# A nanobody against a Moraxellaceae terminase

Target sequence, a Moraxellaceae terminase or one domain of it: MAKTATQLLRRLMTKADLSNQVSALALLNARQTWSDYVDTQDNQRDWTDVQTVLTELSIIVKQICAGDCRINPETRKDLADLVTMLRHSIATGEILEPKPVPMPMPEPANDDDDGKEAA

Starting nanobody (VHH) sequence: QVQLVETGGGLVQAGGSLRLSCATSGFTFSKRLPGWYRQAPGKERELVASIDSESITVYADSVKGRFTISRDNAKNTISLEMNSLKPDDTAVYYCNITTNTRTPEQNWGQGTQVTVSS

A model of the two together, with the target as the first chain:
Amino acid sequence: MAKTATQLLRRLMTKADLSNQVSALALLNARQTWSDYVDTQDNQRDWTDVQTVLTELSIIVKQICAGDCRINPETRKDLADLVTMLRHSIATGEILEPKPVPMPMPEPANDDDDGKEAA
Amino acid sequence: QVQLVETGGGLVQAGGSLRLSCATSGFTFSKRLPGWYRQAPGKERELVASIDSESITVYADSVKGRFTISRDNAKNTISLEMNSLKPDDTAVYYCNITTNTRTPEQNWGQGTQVTVSS
Repeated sequence: MAKTATQLLRRLMTKADLSNQVSALALLNARQTWSDYVDTQDNQRDWTDVQTVLTELSIIVKQICAGDCRINPETRKDLADLVTMLRHSIATGEILEPKPVPMPMPEPANDDDDGKEAA
Repeated sequence: QVQLVETGGGLVQAGGSLRLSCATSGFTFSKRLPGWYRQAPGKERELVASIDSESITVYADSVKGRFTISRDNAKNTISLEMNSLKPDDTAVYYCNITTNTRTPEQNWGQGTQVTVSS
């Protein structure tokens, strides 16, 4: 089964072992922002949250590329997959991990108007 | 209307230990990033430690291995256990609870003074 963004973030949080504070903090912020985003119903979600998560992840990538942060090699693909998944979502408009609006309970039909209906 | 009350500070000799506590009210603790920050005289406030809803922790490099952050969701409290204290740890310590550590809540408490003598 393919991993979700939530699952990829959880793996990074527990296994990436980022060696500097800057990167570890960026990951913490990314996870919290994503958690709030997926806990929001689809019609209330804001694409700026997805962009915020990408910005935090880009900080991590920059620290790694500069040689300022180490990452557990087993999680390099998780980071890459997550970035790719989020960019694809923005580019296509596909909502990841949807949370649709609950359907209202139907009310009884005993509140009919005056019985005249135009066809 | 968020209330943050820090306790547990004091004067301690180098190598000593202290345990700070933060009582919080006015919000749902499980959806936030609690953290401890400190500010020494003439310095900017810095993050010391933060902990997420799954108890994953982040520490400043200067305190790793000596400090431990913990949370108690039932009591809405956050604690900082500080061991092997150094004079450089002298500061006012603040707790703060935010959704993003780049933008901590602006409404800080009074803090608790920690003084580490040689």

The site was largely helical. Target Ala24, Leu25 and Leu28 formed a hydrophobic strip, with Met13 nearby, polar Asn29 and Gln32 further along, and charged residues such as Arg10 and Glu56 around the edges. The nanobody met it with all three CDR loops and framework Leu47. Numbering is sequential along each chain, not by an antibody scheme. Every structure, and every gain, loss or tie described here, was computed rather than measured.

## CDR3 and the hydrophobic strip

The first step, R102G, came with a large predicted loss in complex formation. Binder Arg102, in CDR3, had packed against target Glu56 and formed a salt bridge with it. With glycine, the complex could not be placed reliably. Removing the charge pair was a likely cause, and a more flexible loop may have contributed.

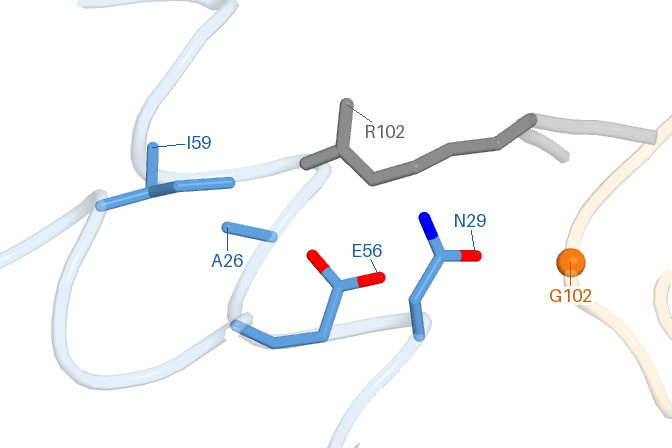
R102G laid onto the earlier pose, with the old side chain gray, the new residue orange, and target Ala26, Asn29, Glu56 and Ile59 blue. These views use one predicted model apiece and draw its polar contacts as dashes; only those that persist from model to model count as bonds in the text.

Under N100K, the modelled interface became weaker. Binder Asn100, also in CDR3, had rested against target Asn29, whereas the lysine variant had no dependable pose. A compact, neutral amide may suit this spot better than a long, charged chain.

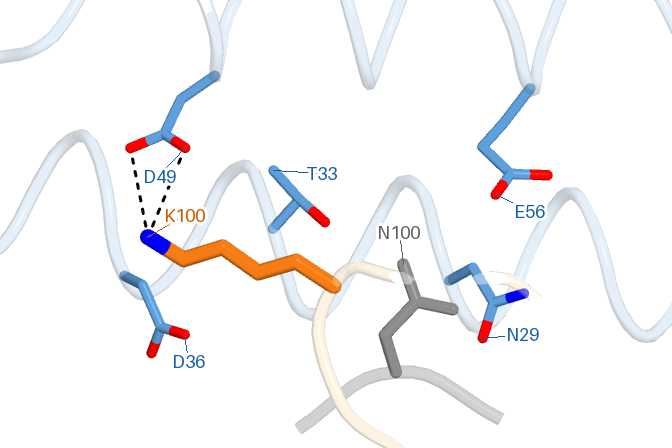
N100K with target Asn29, Thr33, Asp36, Asp49 and Glu56.

With V58A, predicted affinity declined from that of the current lead, still the starting design. Binder Val58, in CDR2, lay on target Ala24, Leu25 and Leu28. Alanine reached the same residues, but with two fewer methyl groups it presumably buried less of their surface.

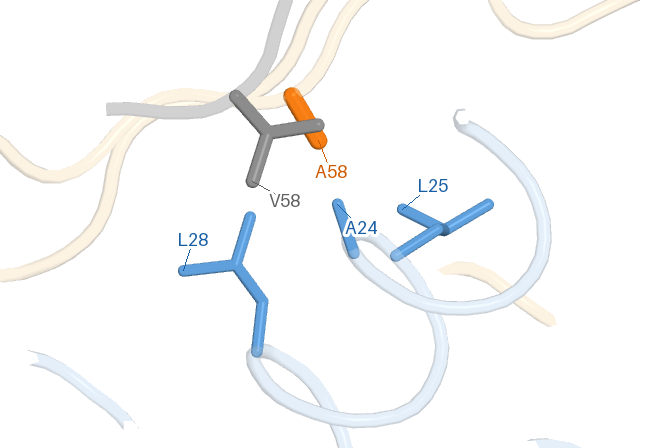
V58A against target Ala24, Leu25 and Leu28.

The L33P variant was dropped, as it was expected to bind far worse. Binder Leu33, in CDR1, had packed against target Leu28 and Gln32, and proline left the pose uncertain. I would suspect the loss of leucine's hydrophobic reach, perhaps compounded by proline's constraint on the backbone.

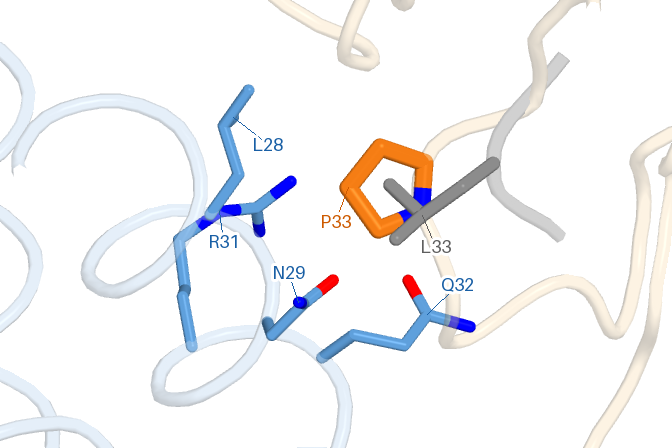
L33P with target Leu28, Asn29, Arg31 and Gln32.

## CDR2 and the neighbouring CDR1

For I56L, computed binding was judged better, and this variant became the current lead. Both side chains at this CDR2 position packed against target Met13, so the visible differences lay elsewhere. The binder gained backbone hydrogen bonds from Phe29 to target Gln32 and from Lys31 to target Asp36, against which Lys31 also packed. Meanwhile, binder Asn100 lost its packing, and Thr101 its hydrogen bonds, with target Asn29. Leucine's different branching may have let the nanobody settle differently.

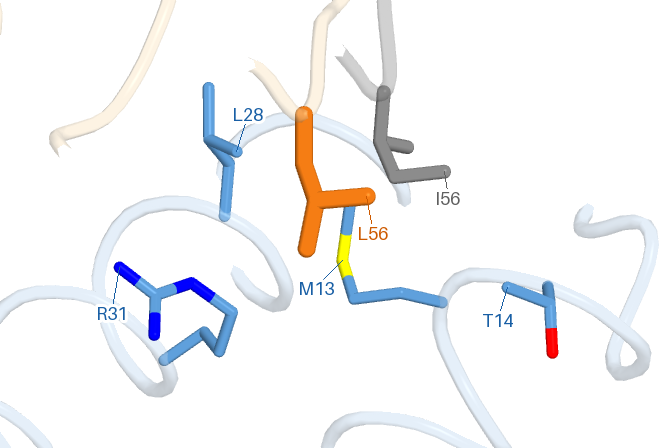
I56L with target Met13, Thr14, Leu28 and Arg31.

V58W was predicted to bind much less tightly than the current lead. Tryptophan kept valine's contacts with target Ala24 and Leu28 but missed Leu25. CDR3 made hydrogen bonds to target Asn29 again, while the new CDR1 bonds to target Gln32 and Asp36 disappeared. The indole's shape may have seated the binder less well on the strip.

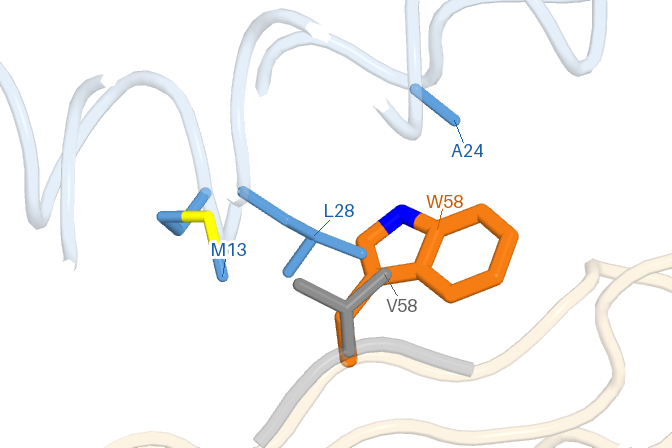
V58W with target Met13, Ala24 and Leu28, the earlier binder laid onto the new pose.

S50A brought a loss in modelled binding. At this CDR2 position, serine and alanine both only grazed target Leu28, so direct contact did not explain the result. The same CDR1 bonds were again exchanged for CDR3 contacts with target Asn29, suggesting that the serine hydroxyl helped indirectly to position the loops.

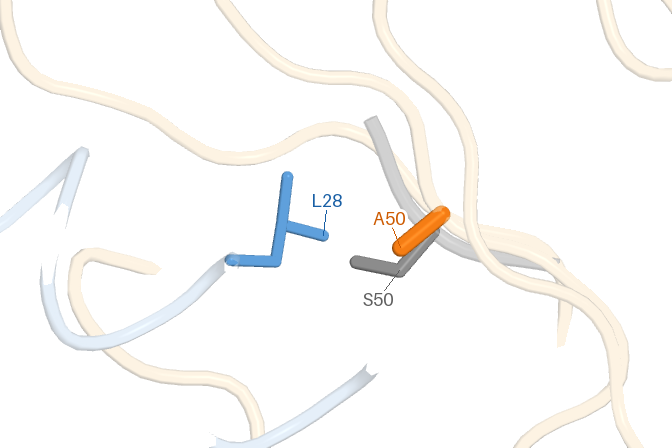
S50A beside target Leu28.

Under R32K, the interface was also predicted to weaken. Binder Arg32, in CDR1, had brushed target Gln32 and Asp36. Lysine kept the positive charge but brushed only Gln32, while binder Arg102 picked up packing against target Ala26. Such marginal differences offered no clear explanation.

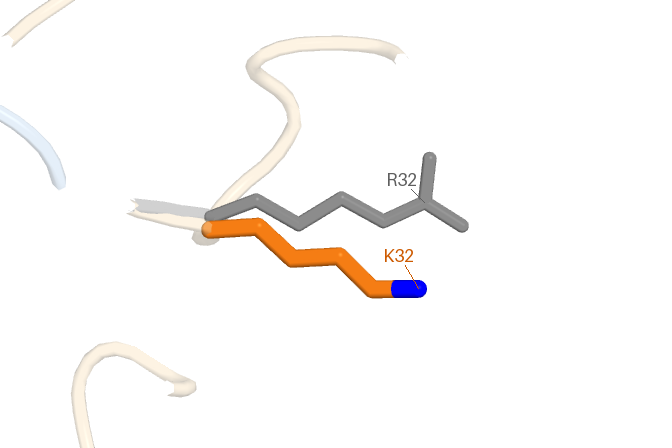
R32K, with no target residue near enough to draw.

With V58L, computed affinity fell far below that of the current lead. Valine had covered target Ala24, Leu25 and Leu28, yet leucine, only one carbon larger, gave no trustworthy pose. Hydrophobic character alone was apparently not enough here.

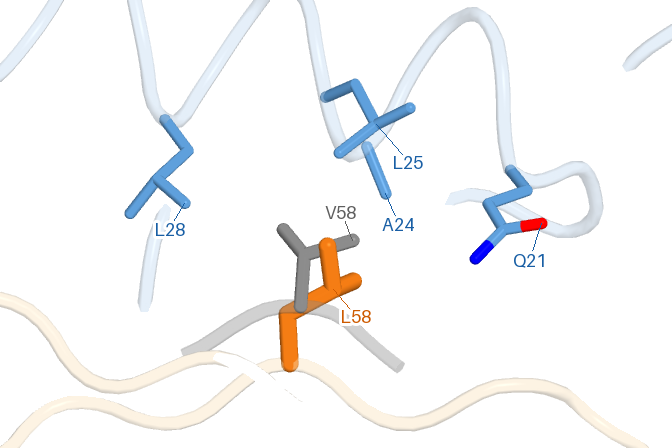
V58L with target Gln21, Ala24, Leu25 and Leu28.

## The charged edges and the Met13 patch

R102P was set aside, with binding expected to be worse. The salt bridge from binder Arg102 to target Glu56 vanished, and proline made no lasting contact. Also lost were the backbone hydrogen bonds from binder Phe29 to target Gln32 and from binder Asn100 to target Asn29, and the packing of binder Val58 on target Leu25. Since flexible glycine and rigid proline both fared worse, the missing arginine side chain seemed the common cause.

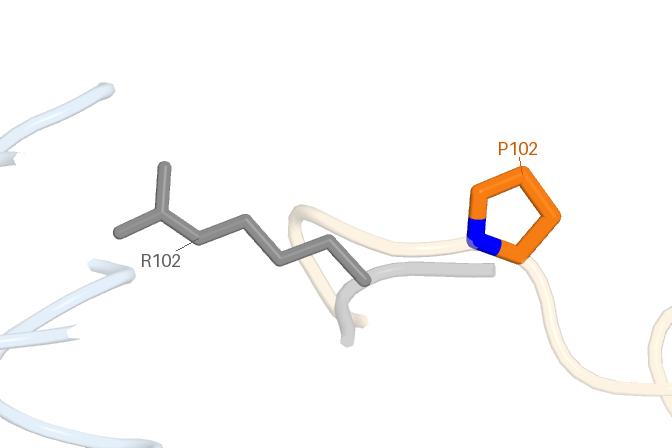
R102P, the earlier binder laid onto the new pose, with no target residue within drawing range.

For E54R, predicted binding was judged far worse. In the current lead, binder Glu54 in CDR2 formed salt bridges with target Arg10 and Arg31 and packed against the latter. Reversing its charge left no reliable pose, most plausibly because attraction to the two arginines became repulsion.

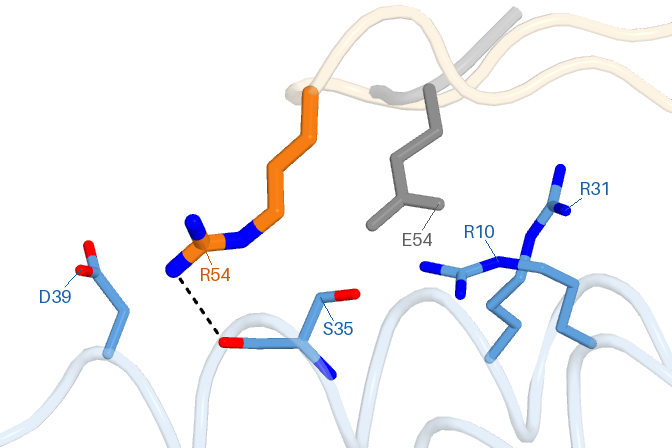
E54R with target Arg10, Arg31, Ser35 and Asp39.

L56F was predicted to bind much more tightly and became the current lead. Where leucine had packed only against target Met13, phenylalanine reached Arg10, Met13, Thr14 and Arg31. A flat aromatic ring can lie well against methionine and the long side chains of arginines, so broader coverage of this patch probably drove the gain. Binder Asn100 also exchanged its backbone hydrogen bond with target Asn29 for a hydrogen bond to target Thr33.

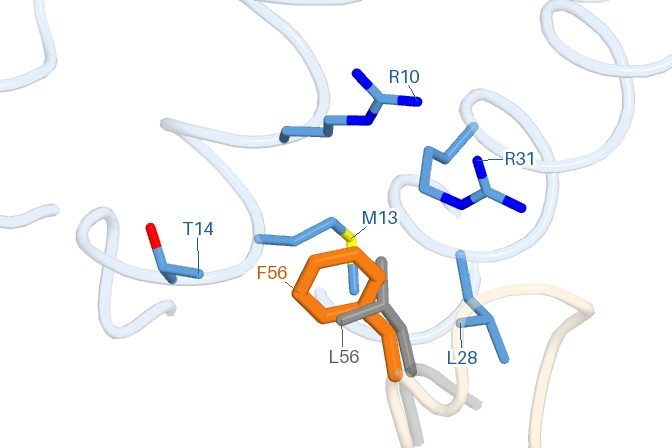
L56F among target Arg10, Met13, Thr14, Leu28 and Arg31.

D52M caused a large loss in computed complex formation. Binder Asp52, in CDR2, had packed against target Leu28 and formed a salt bridge with target Arg31. Methionine touched both, and target Met13 too, but could not pair with the charge. The pose shifted, and CDR1 lost its backbone bonds to target Gln32 and Asp36, along with a salt bridge from binder Lys31 to target Asp49. Extra packing apparently could not replace the carboxylate.

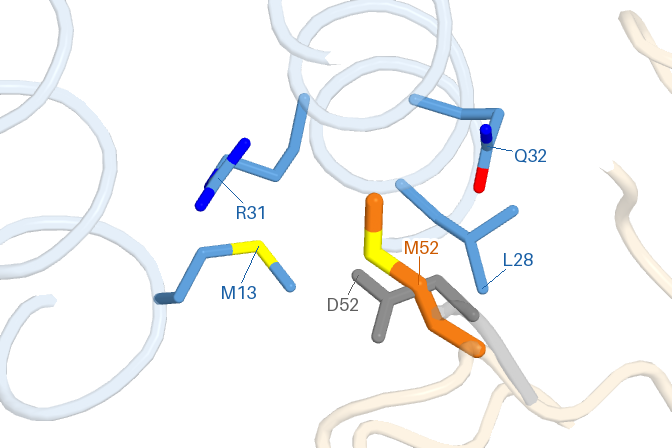
D52M with target Met13, Leu28, Arg31 and Gln32.

## Around target Leu28 and Gln32

Under L33G, the modelled interface became far weaker. Binder Leu33 had been packing against target Leu28, Asn29 and Gln32, whereas glycine only skimmed Gln32. The nanobody moved and lost the same CDR1 bonds and salt bridge as with D52M. Together with L33P, this suggested that the leucine side chain helped seat the whole loop.

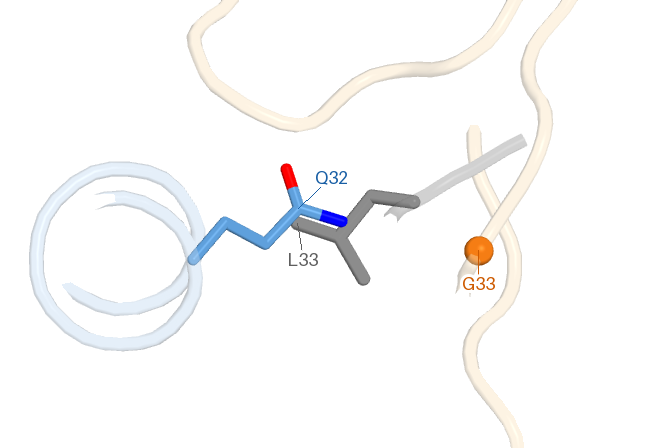
L33G beside target Gln32, the earlier binder laid onto the new pose.

With V58F, predicted affinity stayed about level, and the current lead was retained. Phenylalanine kept target Ala24 and Leu25 but traded Leu28 for Gln21. Binder Asp61 gained packing and a backbone hydrogen bond with target Gln21, and binder Asn100 bonded to target Glu56, while the CDR1 links to target Gln32, Asp36 and Asp49 were lost. These gains and losses may have cancelled. Given the leucine and tryptophan results, position 58 followed no simple size rule.

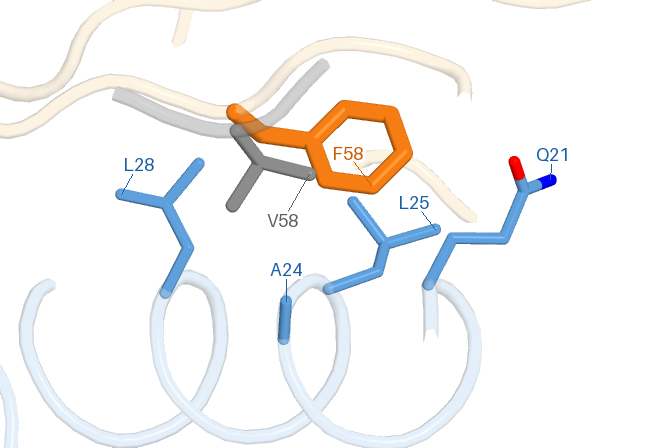
V58F with target Gln21, Ala24, Leu25 and Leu28.

The F29W variant gave neither gain nor loss in expected binding and was not carried forward. Binder Phe29 had packed against target Gln32 and made a backbone hydrogen bond to it, while tryptophan held no consistent contact. Binder Lys31 also lost its bonds to target Asp36 and Asp49, and binder Asn100 its bond to target Thr33. The contacts did not explain the tie, though it cautioned against treating these bonds as essential.

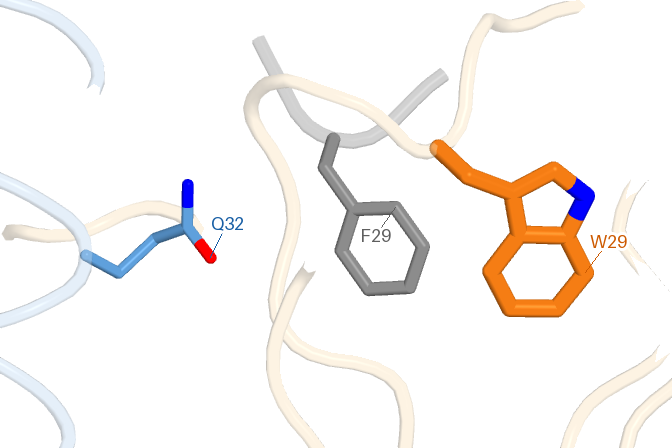
F29W beside target Gln32.

## What the target wants

The best design overall differed from the start only by I56F, reached through I56L and then L56F. It was predicted to bind far better than the starting nanobody, with a confidently modelled interface.

Final sequence: QVQLVETGGGLVQAGGSLRLSCATSGFTFSKRLPGWYRQAPGKERELVASIDSESFTVYADSVKGRFTISRDNAKNTISLEMNSLKPDDTAVYYCNITTNTRTPEQNWGQGTQVTVSS

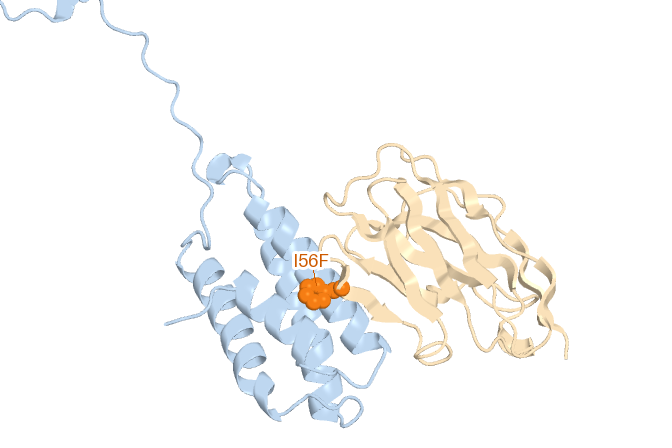
The whole final complex, with the target pale blue, the binder pale orange and the changed side chain, Phe56, as orange spheres.

The predictions favor a hydrophobic centre flanked by matched charges. At binder position 56, they favor an aromatic ring spanning target Arg10, Met13, Thr14 and Arg31. On the hydrophobic strip, they favor leucine at binder position 33 and valine at 58, where phenylalanine was the only alternative to hold level. At the edges, they favor acidic binder residues at 52 and 54, facing target Arg31 and, for 54, Arg10, with arginine at 102 facing target Glu56. Binder Asn100, Ser50 and Arg32 were each preferred to the one replacement tried, for less certain reasons. Binder Leu47, Ser53 and Lys31 also contacted the target but were never varied.

The predictions argue against removing or reversing those charge pairs, against glycine or proline at binder positions 33 and 102, and against alanine, leucine or tryptophan at 58. Even conservative changes altered distant contacts in the models, so each is best judged across the whole interface.